Side-chain swaps in a minibinder against a HIRAN domain-containing protein

The target is a HIRAN domain-containing protein from Actinomycetes.

Target sequence: MSRARTNGRKSSPLADIVAAATLEEPRYPLDEQIEVVGETYHIKGIRRVFEEAGMPITESGVTLKSVRCILVPEPWNEHDPNAVAVMIGQNQVGYLAADLAASYTDGLQRIARLGYLATGEARVWVKSDDGIIRARVTILIPDASQFG

Starting binder sequence: SFEDVMIEFLERIKGTPEGKKIYDKYKKKFEKLKKIKDPLERAKKFNKLLAKQIKDQDKALKEGKELPRIVPIVLQYFKWLLRQSLKDVKKEEQ

Predicted complex (target, then binder):
Amino acid sequence: MSRARTNGRKSSPLADIVAAATLEEPRYPLDEQIEVVGETYHIKGIRRVFEEAGMPITESGVTLKSVRCILVPEPWNEHDPNAVAVMIGQNQVGYLAADLAASYTDGLQRIARLGYLATGEARVWVKSDDGIIRARVTILIPDASQFG
Amino acid sequence: SFEDVMIEFLERIKGTPEGKKIYDKYKKKFEKLKKIKDPLERAKKFNKLLAKQIKDQDKALKEGKELPRIVPIVLQYFKWLLRQSLKDVKKEEQ
């Protein structure tokens, strides 16, 4: 199946948002070290991050140590209007945990209404384990008060 | 203020003919809202004006008119803002 070339691949509104937005320079200091959640549901996005970086995923594991992450508020999210998607390029790699997202979403939405998205730094580790991709995404982002 | 955010957004879109039309139609109207002293009256008028501006921009996009590429994105967040502001006004009137 050539699913990678179907229209469904390109229907993500988050990718379109990132492509059109003005990405802010990181707001230093990046005091908050955050473990991204939901990576299991975004393995395709994580795989694309490594493909675009030219770094094959191995059984011993591979790490992208410092790439830009982008925080995208998702107020239309049916499950949680506070949701904040974590993107690397146009690829979603997960979400902020719900309680953390609640502290960020208002500030992120305010700058999004001007066409800006906040950024930070990401570290992405992956490995192929018996054909299953395992991933961990950790980000460094400004404290939520930097957006208030 | 929300009016100031809208005015700044309108400044950013005037670089195309359709964006300029929207700027010319709405900028002064949002500026006049800032002079309203009663917060509830101001919020009601802001909601009506924002709804109208969203409608005009949606129509322009559907008709294939050229608008800066940030417009579809910002409209998603303005629609959410309007939804919340309408709820807030309704609660305050009770």

All structures and binding outcomes here are computed predictions, not laboratory measurements.

Round 1. Problem: The binder takes Arg69Lys and Leu81Tyr. Its loop residue Arg69 hydrogen-bonds to the target's Ala19 backbone and touches Ala20, while Leu81, in helix 4, meets target Arg113. Where does this variant stand against the starting design? Solution: Ahead in predicted binding, and both swaps carry forward. The new residues keep those contacts, and binder Phe2 now reaches Arg113. That extra packing may help, but neither swap can be credited alone.

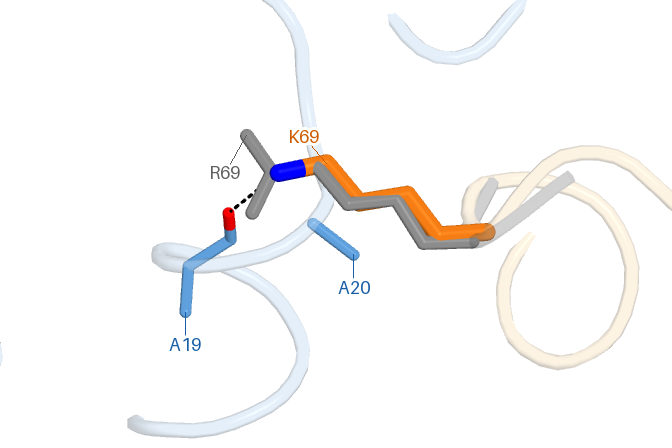
Arg69Lys beside target Ala19 and Ala20, with the old side chain gray, the new one orange and target residues blue. Dashes in these pictures mark polar contacts in a single prediction; the description keeps to bonds found in a majority of the models.

Round 2. Problem: Binder Val74, in helix 4, rests against target Arg113. After Val74Trp, does the binder attach better than the best design so far? Solution: No, it is predicted to attach far less well, and Val74 stays. No reliable bound arrangement emerges, possibly because the bulky indole cannot fit where valine sits.

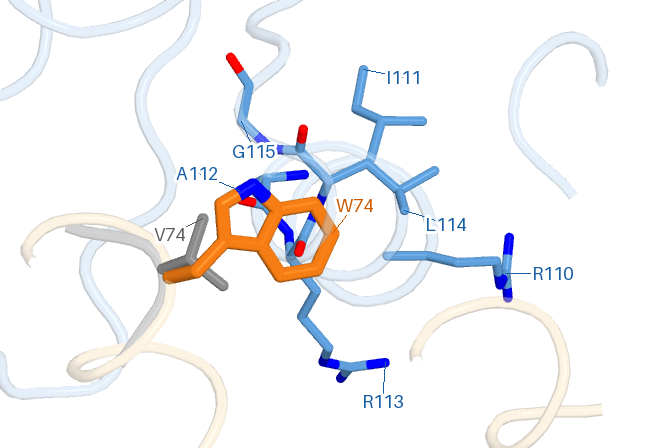
Val74Trp overlaid on the earlier pose, near target Arg113 and Leu114.

Round 3. Problem: Phe2Trp, in helix 1, and Val74Lys change two binder residues that touch target Arg113. Would the binder lose grip? Solution: Yes, its predicted grip loosens greatly, and both swaps are dropped. Its placement becomes uncertain. Lysine may be repelled by Arg113, though the larger ring at position 2 could also contribute.

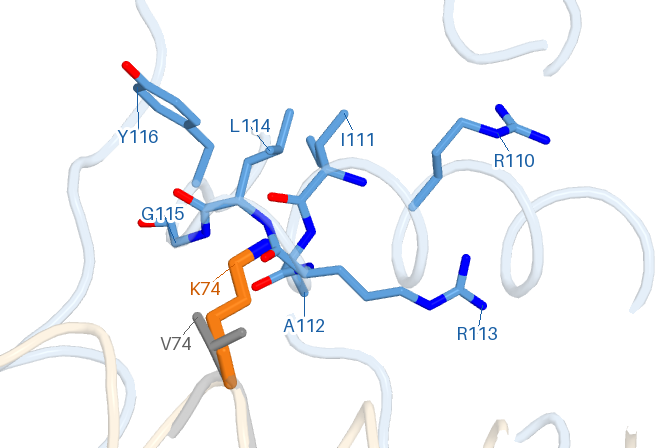
Val74Lys overlaid on the earlier pose, near target Arg110 through Tyr116.

Round 4. Problem: In the binder's helix 1, Phe9 grazes target Arg113 and Leu114, and Arg12 lies against target Tyr116. Do Phe9Arg and Arg12Ile together strengthen, weaken or preserve binding? Solution: They weaken it greatly, by this estimate, and neither is kept. With no dependable structure to inspect, the cause could be the new positive charge near Arg113, the loss of Arg12, or both.

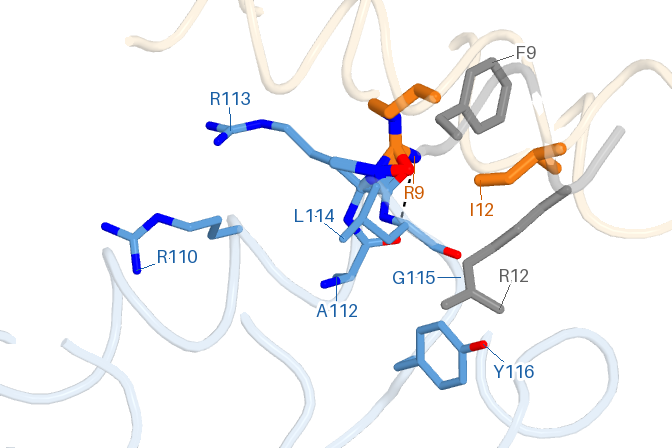
Phe9Arg and Arg12Ile with target Arg113, Leu114 and Tyr116.

Round 5. Problem: Arg12Met alone replaces the binder arginine beside target Tyr116. Where does it stand relative to the best design so far? Solution: Far behind in predicted binding, so Arg12 stays. The binder finds no clear position. Methionine is long but uncharged, suggesting that arginine's charged, hydrogen-bonding tip matters.

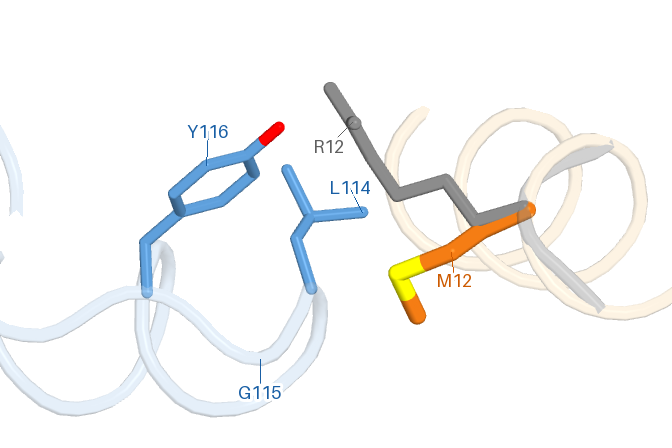
Arg12Met overlaid on the earlier pose, near target Leu114, Gly115 and Tyr116.

Round 6. Problem: Binder Arg12 touches target Tyr116, and binder Lys69 bonds to the target's Ala19 backbone and touches Ala20. Does the binder attach better after Arg12Ser and Lys69Tyr? Solution: No, modelled attachment is far poorer, and both are discarded. No trustworthy contacts emerge. Losing Arg12 could account for this, leaving the tyrosine's effect unknown.

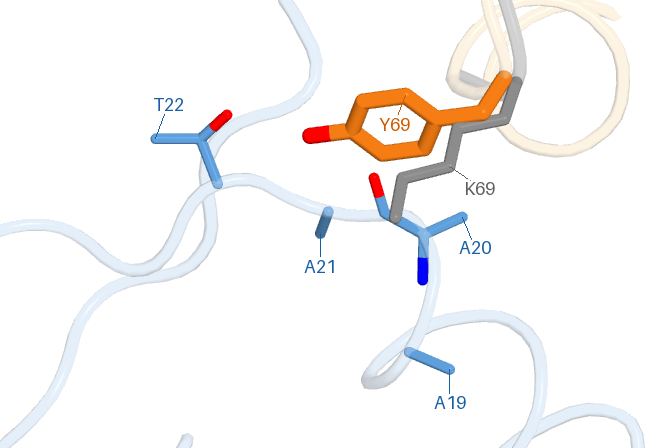
Lys69Tyr overlaid on the earlier pose, near target Ala19 through Thr22.

Round 7. Problem: Arg12Val and Val74Ser alter the binder residues touching target Tyr116 and Arg113, respectively. Would this variant lose grip? Solution: Yes, its grip is expected to loosen sharply, so neither swap stays. The complex is unresolved. Valine lacks arginine's reach and serine offers less nonpolar surface than valine, so either change may hurt.

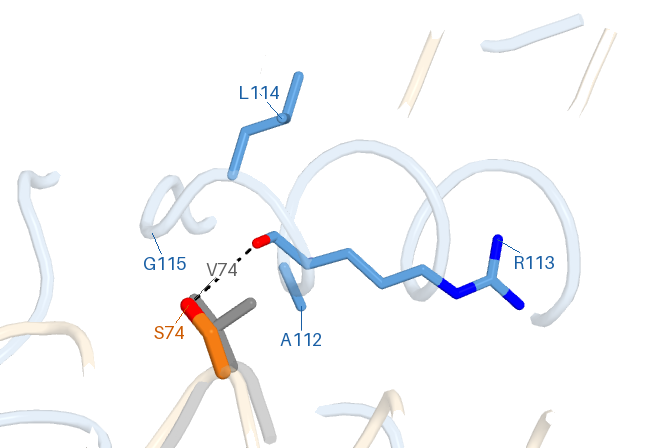
Val74Ser with target Ala112 through Gly115.

Round 8. Problem: Binder Gln76, in helix 4, only brushes target Ile17 and Trp76. What is the best estimate of how Gln76Met affects binding? Solution: Predicted binding strengthens greatly, and the swap carries forward. Met76 nestles against target Pro13, Ile17 and Trp76, while binder Ile70 gains target Gly115 and binder Ile73 gains target Ala21. A nonpolar side chain probably suits this hydrophobic patch better than an amide.

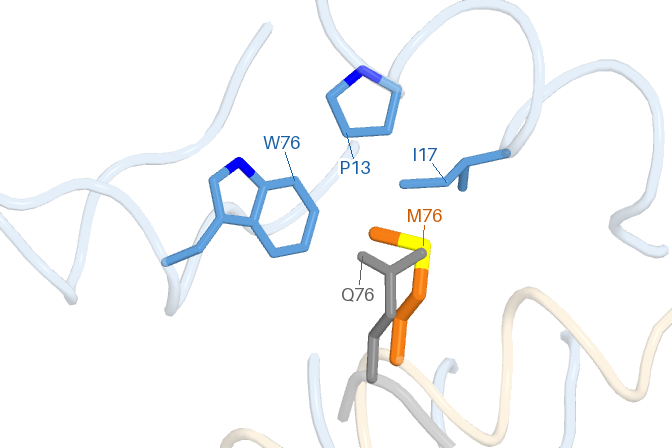
Gln76Met with target Pro13, Ile17 and Trp76.

Round 9. Problem: Binder Lys69 now simply touches target Ala20. Binder Tyr77, in helix 4, hydrogen-bonds to the target's Pro73 backbone and contacts its Pro73, Pro75, Trp76 and Ala112. Where do Lys69His and Tyr77Arg leave the binder? Solution: Far behind the best design so far in computed binding, and both are dropped. No convincing pose remains. Losing the well-connected tyrosine is the likelier cause, though the swaps are not separated.

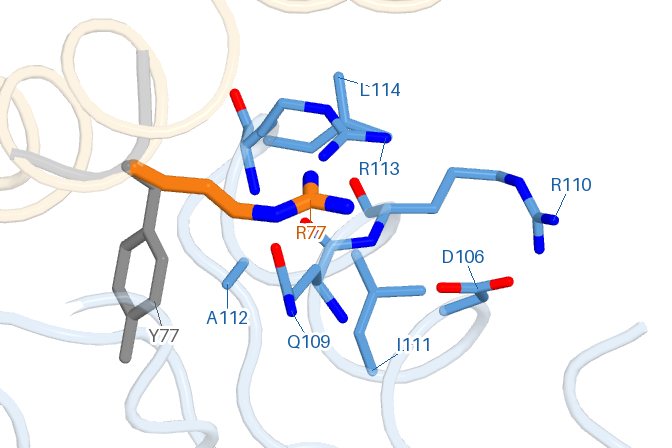
Tyr77Arg overlaid on the earlier pose, near target Gln109, Ala112 and Arg113.

Round 10. Problem: Binder Glu8, in helix 1, leans on target Leu114, and binder Val74 on target Arg113. Do Glu8Lys and Val74Leu improve attachment? Solution: No, predicted attachment is much worse, and neither is retained. The binder's position is unclear. Reversing a charge near the target's arginines may hurt, as may leucine's extra bulk.

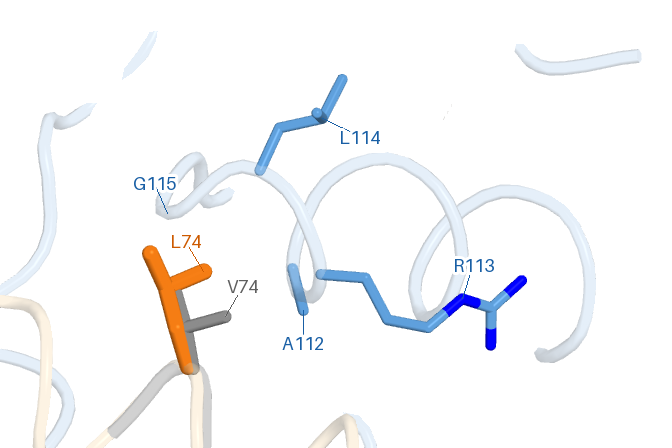
Val74Leu overlaid on the earlier pose, near target Arg113 and Leu114.

Round 11. Problem: Glu8Phe and Lys69Asn replace the binder residues touching target Leu114 and Ala20, respectively. Would the grip loosen? Solution: Yes, greatly in the prediction, so both are set aside. The binder sits differently: Phe8 meets target Glu78 and Pro81, while Asn69 touches target Arg110 and hydrogen-bonds to Arg113. These contacts apparently fail to make up for the earlier arrangement.

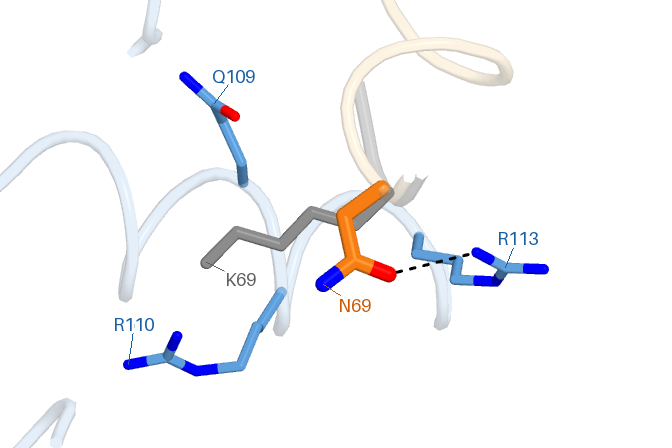
Lys69Asn near target Gln109, Arg110 and Arg113, with the old binder overlaid on the variant's pose.

Round 12. Problem: Binder Ile73, in helix 4, contacts target Ile17, Ala20 and Ala21. Does Ile73Val strengthen, weaken or preserve binding? Solution: It roughly preserves it, by this estimate, and Ile73 stays. The shorter valine keeps only Ile17, but binder Ile70 picks up Ala21, which may compensate.

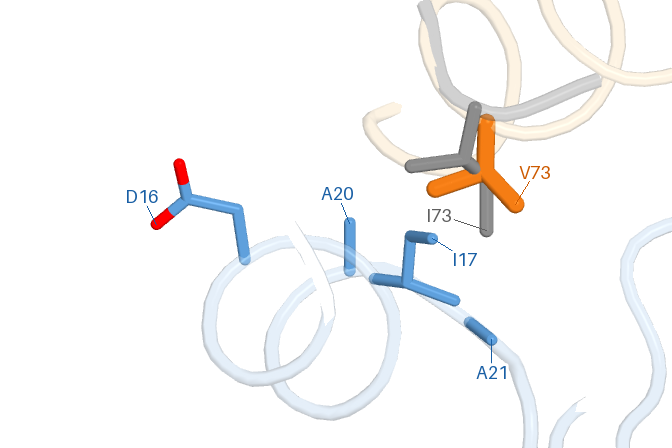
Ile73Val with target Asp16, Ile17, Ala20 and Ala21.

Round 13. Problem: Phe9His changes the binder ring that skims target Arg113 and Leu114. How does it compare with the best design so far? Solution: It falls far behind in predicted binding, and Phe9 stays. His9 makes no lasting target contact. Binder Arg12 loses a hydrogen bond to target Thr22 and binder Ile73 loses target Ala21, although binder Ile70 gains target Ala20 and Ala21, and binder Tyr77 gains target Arg113. Phenylalanine may act indirectly, by positioning the binder's helices.

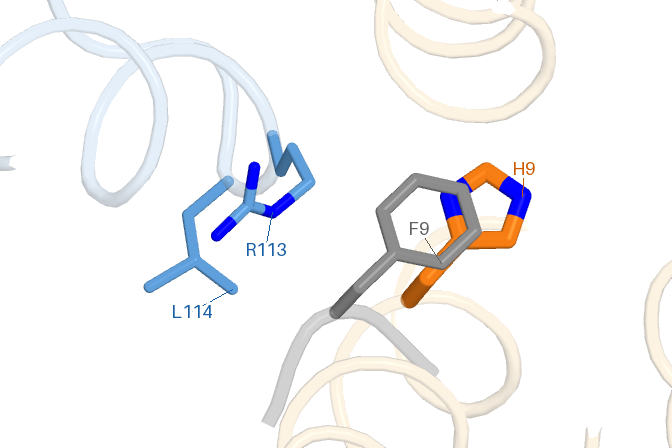
Phe9His with target Arg113 and Leu114.

Round 14. Problem: Binder Arg12 now hydrogen-bonds to the target's Thr22 and Leu114 backbone while resting on its Tyr116. Does the binder attach better after Arg12Glu? Solution: No, it is predicted to attach far less well, so Arg12 remains. No reliable complex forms in the model. Glutamate is shorter, oppositely charged and unable to donate those hydrogen bonds, again suggesting that arginine's tip matters.

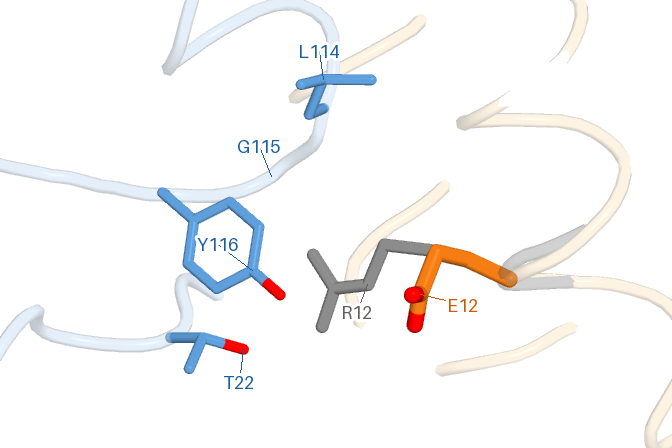
Arg12Glu overlaid on the earlier pose, near target Thr22, Leu114 and Tyr116.

Round 15. Problem: Binder Met76 touches target Pro13, Ile17 and Trp76, and binder Tyr81 touches target Arg113. Would Met76Val and Tyr81Phe cost the binder grip? Solution: No, its predicted grip tightens, and both carry forward. Val76 keeps only target Trp76, and Phe81 still meets Arg113. The contacts do not explain the gain, and neither swap is tested alone.

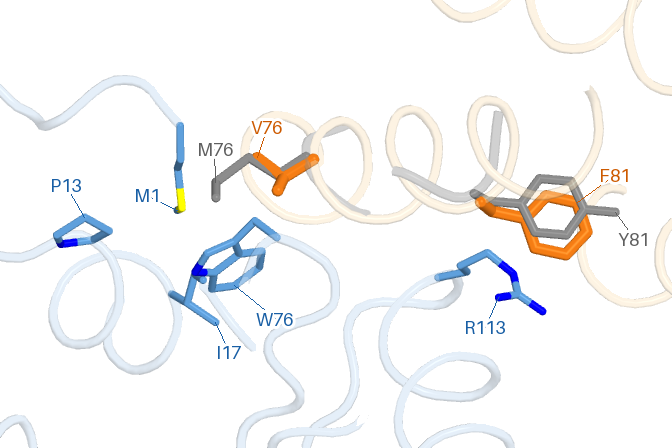
Met76Val and Tyr81Phe with target Pro13, Ile17, Trp76 and Arg113.

Round 16. Problem: Binder Glu92, late in helix 4, has no persistent target contact. What is the estimated effect of Glu92Ala? Solution: Predicted binding is about the same, and Glu92 stays. Alanine makes no stable contact either, probably because this position lies outside the interface.

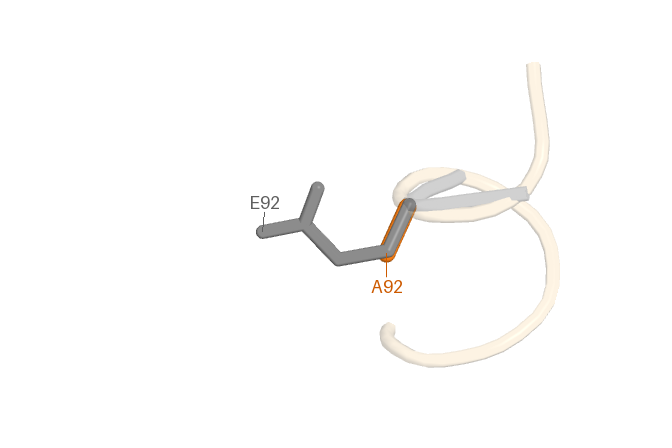
Glu92Ala, with no target residue close enough to draw.

The best design overall comes from round 15. It differs from the start by Arg69Lys, Gln76Val and Leu81Phe and is predicted to bind far better, through a confidently modelled interface.

Final binder sequence: SFEDVMIEFLERIKGTPEGKKIYDKYKKKFEKLKKIKDPLERAKKFNKLLAKQIKDQDKALKEGKELPKIVPIVLVYFKWFLRQSLKDVKKEEQ

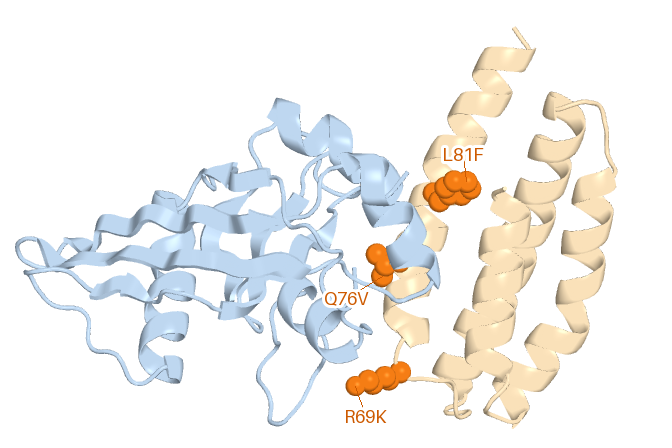
The final complex, with the target pale blue, the binder pale orange and side chains that differ from the start as orange spheres.

The predictions favor a largely nonpolar face on the binder's helix 4. Tyr77 bonds to the target's Pro73 backbone, and both it and binder Trp80 lie against target Pro75 and Trp76. The binder's compact Val74 and aromatic Phe78 and Phe81 gather around target Arg113. At binder position 76, the better designs carry methionine or valine in place of glutamine, while position 73 accepts isoleucine or valine against target Ile17.

On the binder's helix 1, they favor arginine at 12, bonding to target Thr22, Leu114 and Tyr116, and phenylalanine at 9, despite its slight direct contact. They disfavor replacing Arg12, histidine at 9 and tryptophan at 74. Keeping binder Glu8, Lys69 and Tyr77 and avoiding other swaps at 74 also looks prudent, although that evidence comes only from paired swaps.